# Recognizing a mixed surface on a LuxR family regulator

A surface that interleaves nonpolar and charged groups poses two chemical problems at once. A partner must cover the hydrocarbon closely, yet leave the neighboring charges either paired or in water. This site on a LuxR family transcriptional regulator from Actinomycetes is such a surface, with helices bearing leucine, isoleucine and methionine beside an acidic loop. The binder is a 91-residue helical miniprotein. All structures and binding effects described here are computed, and none is measured.

Target sequence: MLSSVPLTQPSPADHRIPVVIHTADPLSGAGVTHHLGPHPAIELVDSAADHPPSDTSRVVAVFVADTLDDTTLMRLRRLMRRDGARTVLVVHRLRESDLLEIIASGVSVVLWRHEVSSARLFEAVTAASRGEGDMPAELLGRLMTQIGSLARTIPGGTAALTGGLTPREVEVVRLVAEGLDTKEIAAALNYSERTIKNNLHALTTRLHLRNRAHAVAHAVREGYI

Starting binder sequence: REAELLAAALAFLVRQLRRFGVSPRKMQRVVEAIMRRADSGDESSFASSSDEDFDEDEQRVKRVLYDAMRRSGSRGYDGFLEALARYLAQQ

This is the structural model for those sequences.
């Protein structure tokens, strides 16, 4: 009677991605477990805390929900703060108001539940493990719109992030310093004259400068030109 | 709080574009080209002369951004491209 030989144990050279699955409800995770469990490059683990970070890959958390109500969103945030894991979020729907909050929480990848397959989950887990971002194109479009809205409503716009002149603003101000008018600057930079006027107005308003001559003086004083 | 959300959103977007192996400099070049086309109001001609100068990675970034802009109806994105360009300049 021949006995079966057990499959080989994972070796130290096996660099499978450790994955923990969290669900908002018991049924949400069954499909994800079904798709990821058999994958040879994936190691399902019970807890991120039990996996040593020095193994060259961080644990990836796959968080599965139907929707993100406020309670579920709080649970996602606590998970991400506690474990420091890179997170794939699998959801059916996402409220527009939640998009910035999940991004600010540090979610790496967003996947629609209807897009779930073994290939798509593996791609998502791999991207998260590398610190890469991914989301569906329609969410990316919403994110772009929300970025534009935030940039317009924050006092100082994006200058609050950096302070001072952007490289494009420096180019415009340099050409002003060379004596070009807005029509000539627009031609040189391949923009409309209205765009150049708007850029000069926005930058002078943001930096509390009186006019374009003051903008040139500021740029010289601060070392931009 | 809004400044933190803006920075996080921009960082996420760049991480998504980085999946294509694209440097911040290449992303910035693509963003500035899109801005020039948006300013002219002729998005249908965007694929013309500047596409011949873009490598495959830059073309991929362009397609991703353009597709997302179309899906969002993002003609109201006046601040978006400038914000992204400013963020990339710091990288």
């Amino acid at each position: 009677m021949l006995s079966s030989v057990p499959l080989t144990q994972p070796s130290p050279a096996d660099h499978r991605i450790p994955v923990v699955i969290h669900t908002a409800d018991p049924l949400s995770g069954a499909g994800v477990t079904h798709h990821l469990g058999p994958h040879p490059a994936i190691e399902l683990v019970d807890s991120a805390a039990d996996h040593p970070p020095s193994d060259t890959s961080r644990v990836v958390a796959v968080f599965v929900a139907d929707t993100l109500d406020d309670t579920t969103l709080m649970r996602l945030r606590r998970l991400m703060r506690r474990d420091g894991a890179r997170t794939v979020l699998v959801v059916h729907r996402l409220r527009e108001s939640d998009l910035l909050e999940i991004i600010a929480s540090g979610v790496s990848v967003v996947l629609w539940r209807h897009e779930v397959s073994s290939a798509r989950l593996f791609e998502a887990v791999t991207a998260a493990s590398r610190g890469e971002g991914d989301m569906p194109a329609e969410l990316l479009g919403r994110l772009m719109t929300q970025i534009g809205s935030l940039a317009r409503t924050i006092p100082g716009g994006t200058a609050a992030l950096t302070g001072g002149l952007t490289p494009r603003e420096v180019e415009v101000v340099r050409l002003v310093a060379e004596g070009l008018d807005t029509k000539e600057i627009a031609a040189a930079l391949n923009y409309s004259e209205r765009t150049i006027k708007n850029n000069l107005h926005a930058l002078t308003t943001r930096l509390h400068l009186r006019n374009r001559a003051h903008a040139v003086a500021h740029a010289v004083r601060e070392g931009y030109i | 709080r809004e400044a933190e959300l803006l920075a996080a959103a921009l960082a996420f977007l760049v991480r998504q574009l980085r999946r294509f192996g694209v440097s911040p400099r290449k992303m910035q070049r693509v963003v500035e080209a899109i801005m020039r086309r948006a300013d002219s109001g002729d998005e249908s001609s965007f694929a013309s002369s500047s596409d011949e100068d873009f490598d495959e990675d830059e073309q991929r970034v362009k397609r991703v951004l353009y597709d997302a802009m179309r899906r969002s109806g993002s003609r109201g994105y006046d601040g978006f491209l400038e914000a992204l360009a400013r963020y990339l300049a710091q990288q």

Binder helix 1 runs from the target's Leu150 and Ile154, across Leu143 and Ile147, to the loop carrying Glu132 and Asp134. Binder helices 4 and 5 meet the region around target Met144. Each variant is made from, and compared with, the baseline, meaning the best design so far.

## The face around target Met144 and Ile154

The double substitution A68Y/A83Y, in binder helices 4 and 5, weakens predicted binding. Tyr68 covers the same target residues as the alanine, Leu140 and Met144. Tyr83 turns a marginal contact into packing against target Ala151 and Thr158, with a hydrogen bond to the Ala151 backbone. Elsewhere, binder Gln16 loses its hydrogen bond to the backbone of target Met135. The bulky rings may disturb the fit, though neither can be blamed individually.

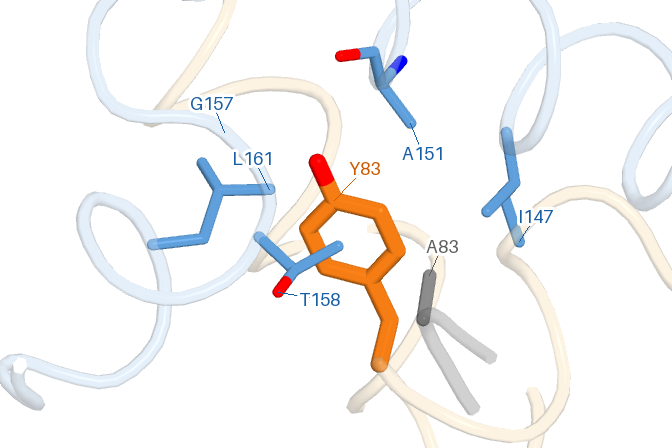
The A83Y substitution beside target Ile147, Ala151 and Thr158, with the old side chain gray, the new one orange and target residues blue. These views use one predicted model apiece and draw its polar contacts as dashes; a bond that most other predictions lack is treated as absent in the text.

With A3R, near the start of helix 1, predicted affinity is essentially unchanged. The alanine only grazes target Ile154, whereas arginine lies against it. Arginine's aliphatic stem can cover hydrocarbon, but this peripheral contact apparently adds little, and the variant is set aside.

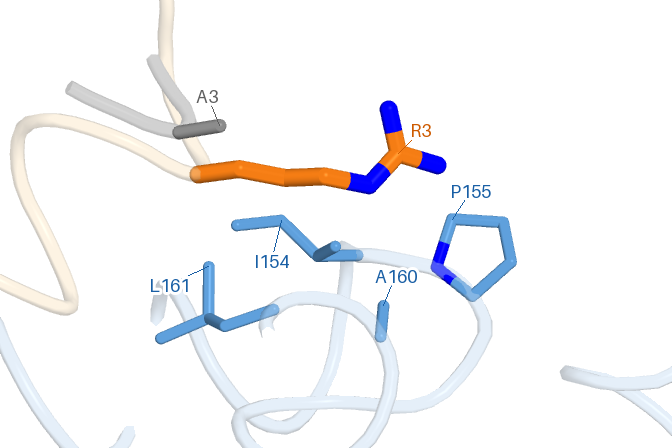
The A3R substitution near target Ile154, Pro155 and Leu161.

## The acidic loop and the adjoining helix

Predicted binding is stronger with Q16R, farther along helix 1. The glutamine hydrogen-bonds to target Asp134 and the Met135 backbone, and touches Gly133 and Leu140. Arginine stays against Gly133 and Asp134 and forms a salt bridge with the latter, giving up the other contacts, while binder Arg19 ceases to pack against Asp134. A positive charge plausibly suits this acidic loop, although the bridge need not be the whole explanation. Q16R enters the baseline.

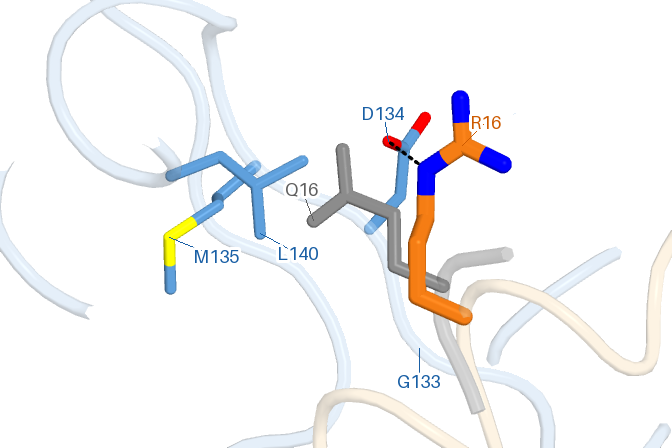
The Q16R substitution with target Gly133, Asp134, Met135 and Leu140.

R71Q, in helix 4, leaves predicted affinity about level. Glutamine rests on target Ala137 just as arginine does, and binder Arg86 loses a hydrogen bond to target Thr158. The charge at position 71 seems dispensable, but the baseline keeps its arginine.

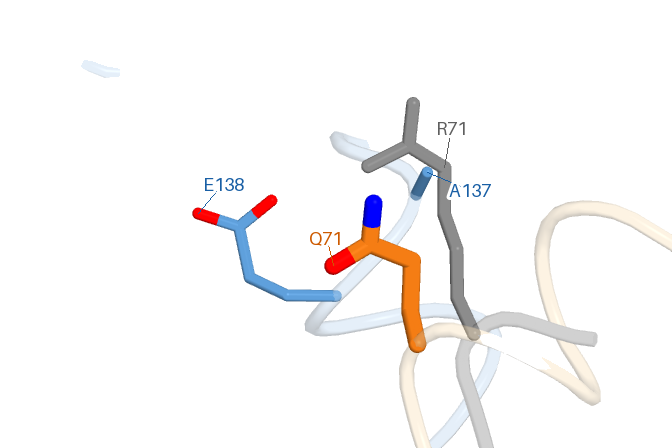
The R71Q substitution beside target Ala137 and Glu138.

## The middle of helix 1

Predicted affinity falls steeply with A9R/R15S, and the variant cannot be placed on the target with confidence. In the baseline, binder Ala9 sits against target Leu143 and Ile147, and binder Arg15 lies along target Glu132. A long, charged side chain probably has no room at the nonpolar position 9. Serine also removes a positive charge near the acidic loop, however, and without a reliable structure the two effects cannot be separated.

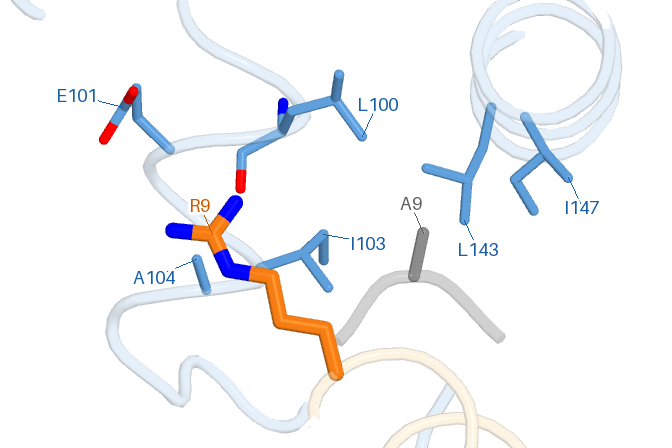
The A9R substitution, overlaid on the earlier design's pose, among target Leu100, Ile103, Leu143 and Ile147.

## Helices 4 and 5 and the margins of the site

The charge reversal R86E, in helix 5, makes no appreciable difference to predicted binding. Like arginine, glutamate hydrogen-bonds to target Thr158 and touches Thr166, but it also brings a like charge near target Glu169. Elsewhere, binder Glu32 gains a hydrogen bond to target Tyr191, and binder Asp78 a salt bridge to target Arg194. These gains may offset the repulsion. The substitution is not retained.

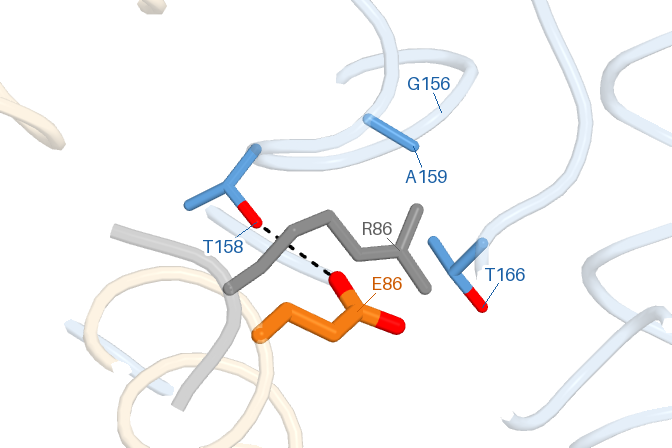
The R86E substitution near target Thr158, Ala159 and Thr166.

R71E/F80L likewise holds predicted affinity near the baseline. Glu71 has no persistent contact with the target, so the touch on Ala137 is gone. In helix 5, Leu80 covers target Met144 and Ile147 as phenylalanine does, which suggests that this patch accepts aliphatic as well as aromatic side chains. Neither change is kept.

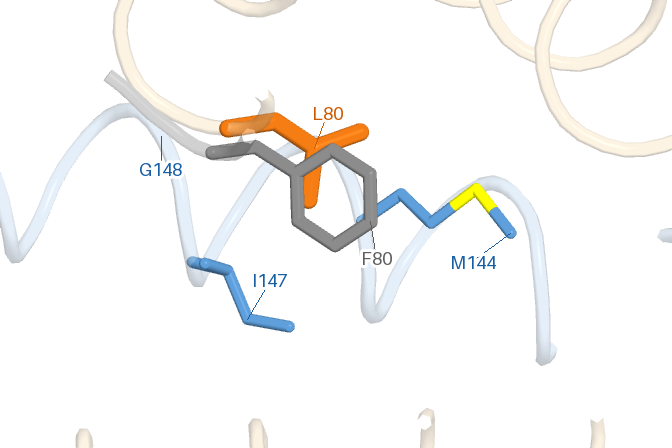
The F80L substitution against target Met144, Ile147 and Gly148.

For A8H/E82Q, predicted binding is again much the same. His8 in helix 1 takes over the alanine's contact with target Ala104. Position 82 in helix 5 remains at the fringe, brushing target Thr158 as glutamine where the glutamate brushes Asn199. Neither substitution finds a substantial new partner, and the baseline stands.

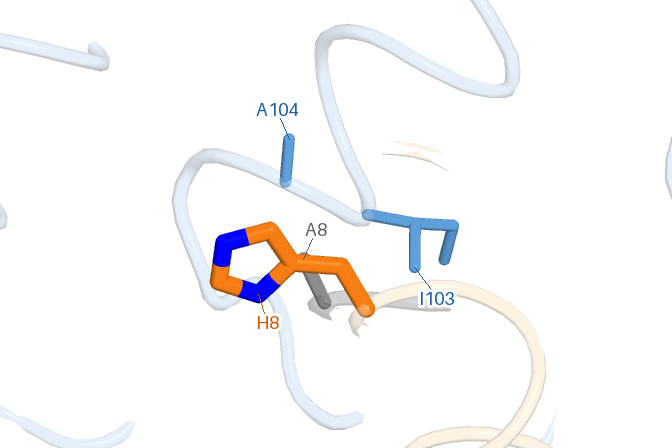
The A8H substitution beside target Ile103 and Ala104.

## The nonpolar face of helix 1 and its surroundings

F12H lowers predicted affinity. The binder's phenylalanine lies among target Ile103, Ser108, Gly133, Asp134 and Met135. Histidine keeps Ile103 and Gly133 and adds a hydrogen bond to the Ser108 backbone, but no longer reaches Asp134 or Met135. The smaller, more polar ring probably fills this recess less well, and a new hydrogen bond need not repay the cost of taking a polar group out of water.

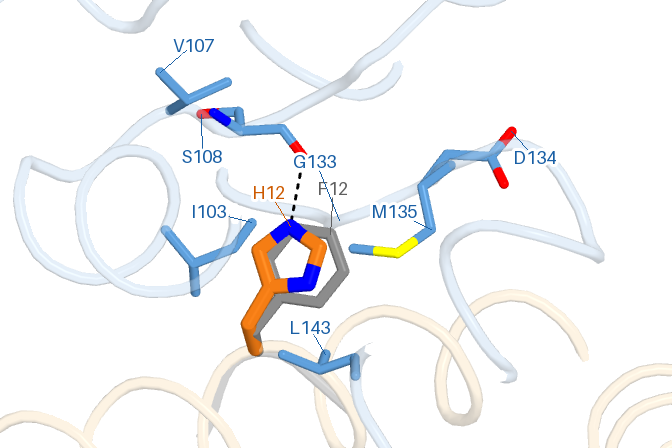
The F12H substitution among target Ile103, Ser108, Gly133, Asp134 and Met135.

Predicted binding is far weaker with L6R. The binder's leucine nestles among target Ile147, Leu150 and Ile154, while arginine retains only Leu150. The binder also shifts on the target, and its Arg86 loses contact with target Thr158. The likely cause is that a charged group cannot replace leucine in this hydrocarbon cluster, so the disturbance spreads across the interface.

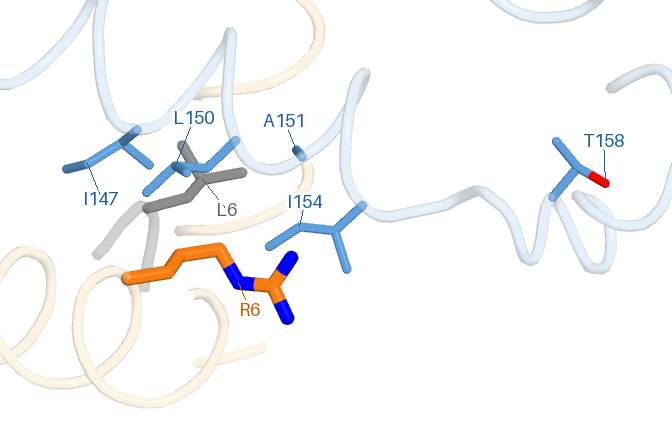
The L6R substitution facing target Ile147, Leu150 and Ile154.

One helical turn away, E2Q has no clear effect on predicted affinity. Glutamine and glutamate both lie across target Leu150 and Ile154, presumably through the methylene groups they share. Binder Leu65 gains a contact with target Met144, but the variant is not adopted.

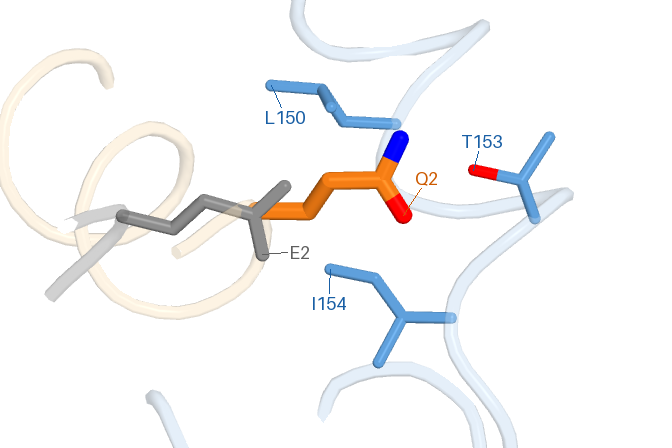
The E2Q substitution beside target Leu150, Thr153 and Ile154.

## Helix 4 at target Ala137

Predicted affinity rises with R71A. Arginine contacts only target Ala137, whereas the much shorter alanine meets both Ala137 and Glu138. Charge removal alone is an unlikely reason, since glutamine brings no gain here, and neither does glutamate in its double variant. A small side chain may instead let the two helices settle closer together. R71A joins Q16R in the baseline.

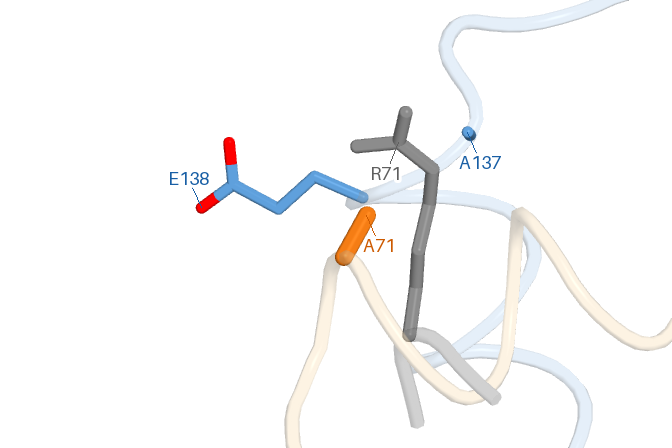
The R71A substitution against target Ala137 and Glu138.

## The two ends of helix 1

L5A/L6I gives weaker predicted binding. Ala5 scarcely reaches target Leu100, which the leucine covers. Ile6 keeps target Leu150, Ile154 and Leu161 but loses Ile147 and Ala151. The salt bridge from binder Arg1 to target Glu101 also disappears, as does the contact of binder Phe12 with target Leu143. Isoleucine branches nearer the backbone than leucine, so shape may matter at position 6 as well as hydrophobicity, although the shortening at position 5 could contribute.

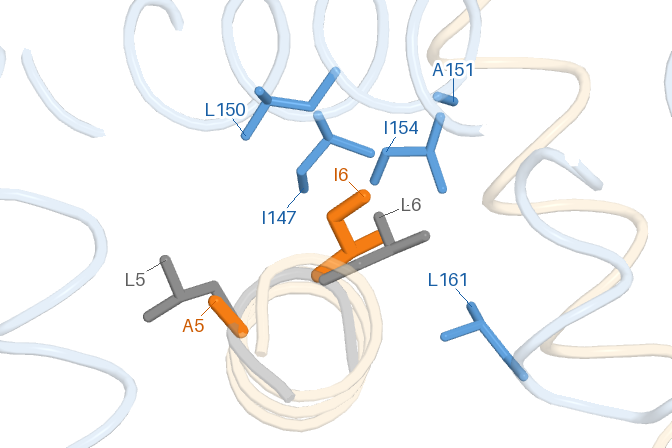
The L6I and L5A substitutions, with the old binder overlaid on the new pose, near target Ile147, Leu150, Ala151 and Ile154.

With R19E/D67T, predicted affinity falls sharply. Binder Arg19 forms salt bridges with target Glu132 and Asp134. Glutamate forfeits these and sets a negative charge beside Glu132, though it hydrogen-bonds to the target's Gly133 backbone. Binder Phe12 also loses target Ser108 and Leu143. Position 67 in helix 4 only skims target Ala137 as either residue, so the charge reversal is the likelier cause, though it is not tested alone.

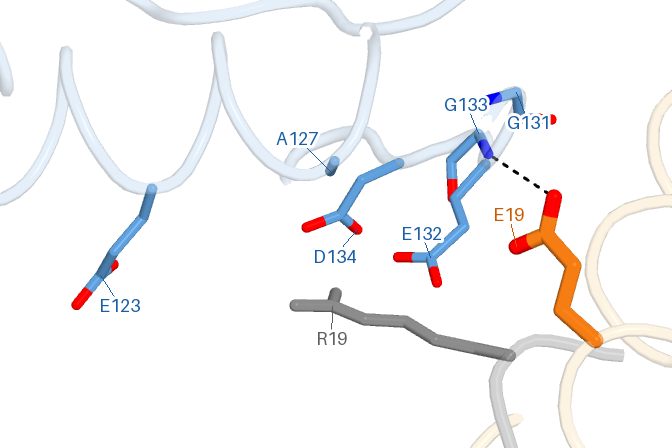
The R19E substitution near target Glu132, Gly133 and Asp134.

## Helix 5 at target Arg152, and the flanks of helix 1

G79L, in helix 5, leaves predicted binding roughly where it is. Glycine makes only glancing contact with target Gly148, Ala151 and Arg152, while leucine rests against Gly148 and Arg152. Filling this space with hydrocarbon seems to offer little, and the glycine stays in the baseline.

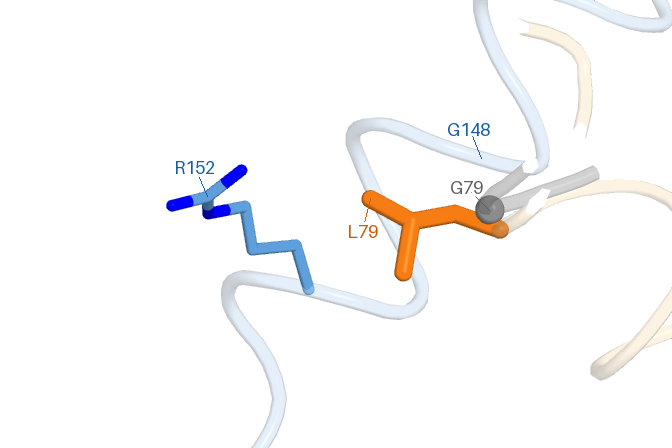
The G79L substitution beside target Gly148 and Arg152.

Predicted affinity also holds steady with L5K/R16T. Lys5 trades the contact with target Leu100 for a salt bridge to Glu101, while binder Arg1 loses its own bridge to that residue. Thr16 touches target Gly133 but gives up the bridge to Asp134. Either the two substitutions compensate for each other, or the Arg16 bridge matters less than Q16R suggests. Neither is carried forward.

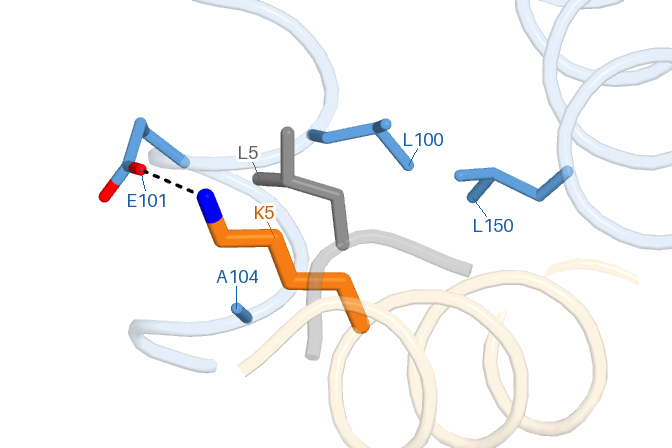
The L5K substitution near target Leu100, Glu101 and Ala104.

A9G/G79E strengthens predicted binding. Glu79 lies against target Gly148 and Arg152, as leucine does in G79L, and adds a salt bridge to Arg152. Gly9 has only faint contact with target Leu143 and Ile147, which the alanine touches directly, but binder Leu13 now reaches both. Charge pairing at position 79 and a closer approach of helix 1 are both plausible reasons, and no variant separates them. Both substitutions enter the baseline.

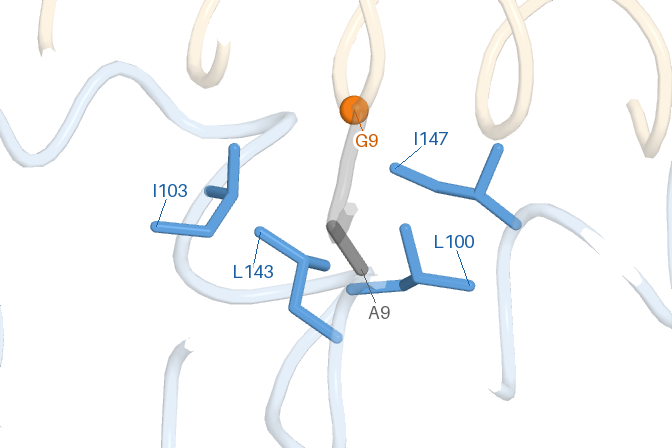
The A9G substitution among target Leu100, Ile103, Leu143 and Ile147.

## The assembled interface

The best design overall is A9G/Q16R/R71A/G79E. Its predicted binding is far stronger than that of the starting design, and its interface is modelled with confidence.

Final binder sequence: REAELLAAGLAFLVRRLRRFGVSPRKMQRVVEAIMRRADSGDESSFASSSDEDFDEDEQRVKRVLYDAMRASGSRGYDEFLEALARYLAQQ

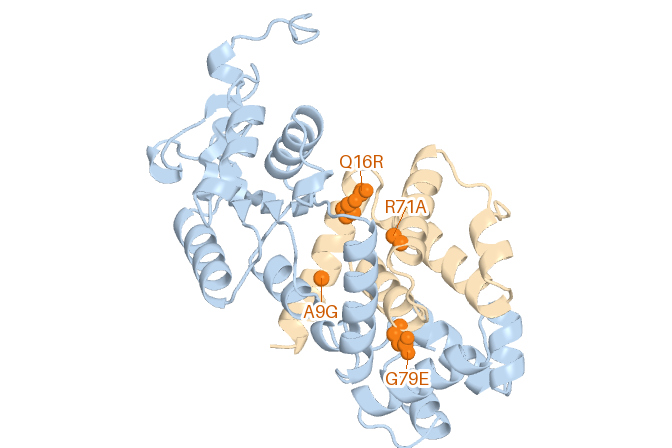
The final complex, with the target pale blue, the binder pale orange and the side chains that differ from the start shown as orange spheres.

## What the target asks of a binder

The predictions favor a nonpolar core built on helix 1, with binder Leu6 among target Ile147, Leu150 and Ile154, and binder Phe12 between target Ile103 and Met135. Binder Leu13 and Phe80 extend this core over target Leu143, Ile147 and Met144, with leucine apparently tolerated at position 80. Small side chains are favored at binder position 71 and, on evidence from double variants only, at position 9.

Around the core, the predictions favor complementary charge: binder Arg19 and, less decisively, Arg16 facing target Glu132 and Asp134, and probably binder Glu79 facing target Arg152. Binder positions 2, 3, 8, 82 and 86 appear tolerant of the substitutions tried.

The predictions disfavor arginine at binder position 6 and histidine at 12. Double variants also caution against arginine at 9, glutamate at 19, the pairing of Ala5 with Ile6, and tyrosines at both 68 and 83. Added contact alone is a poor guide to predicted affinity here, and the favored side chains are those that match their surroundings in size and charge.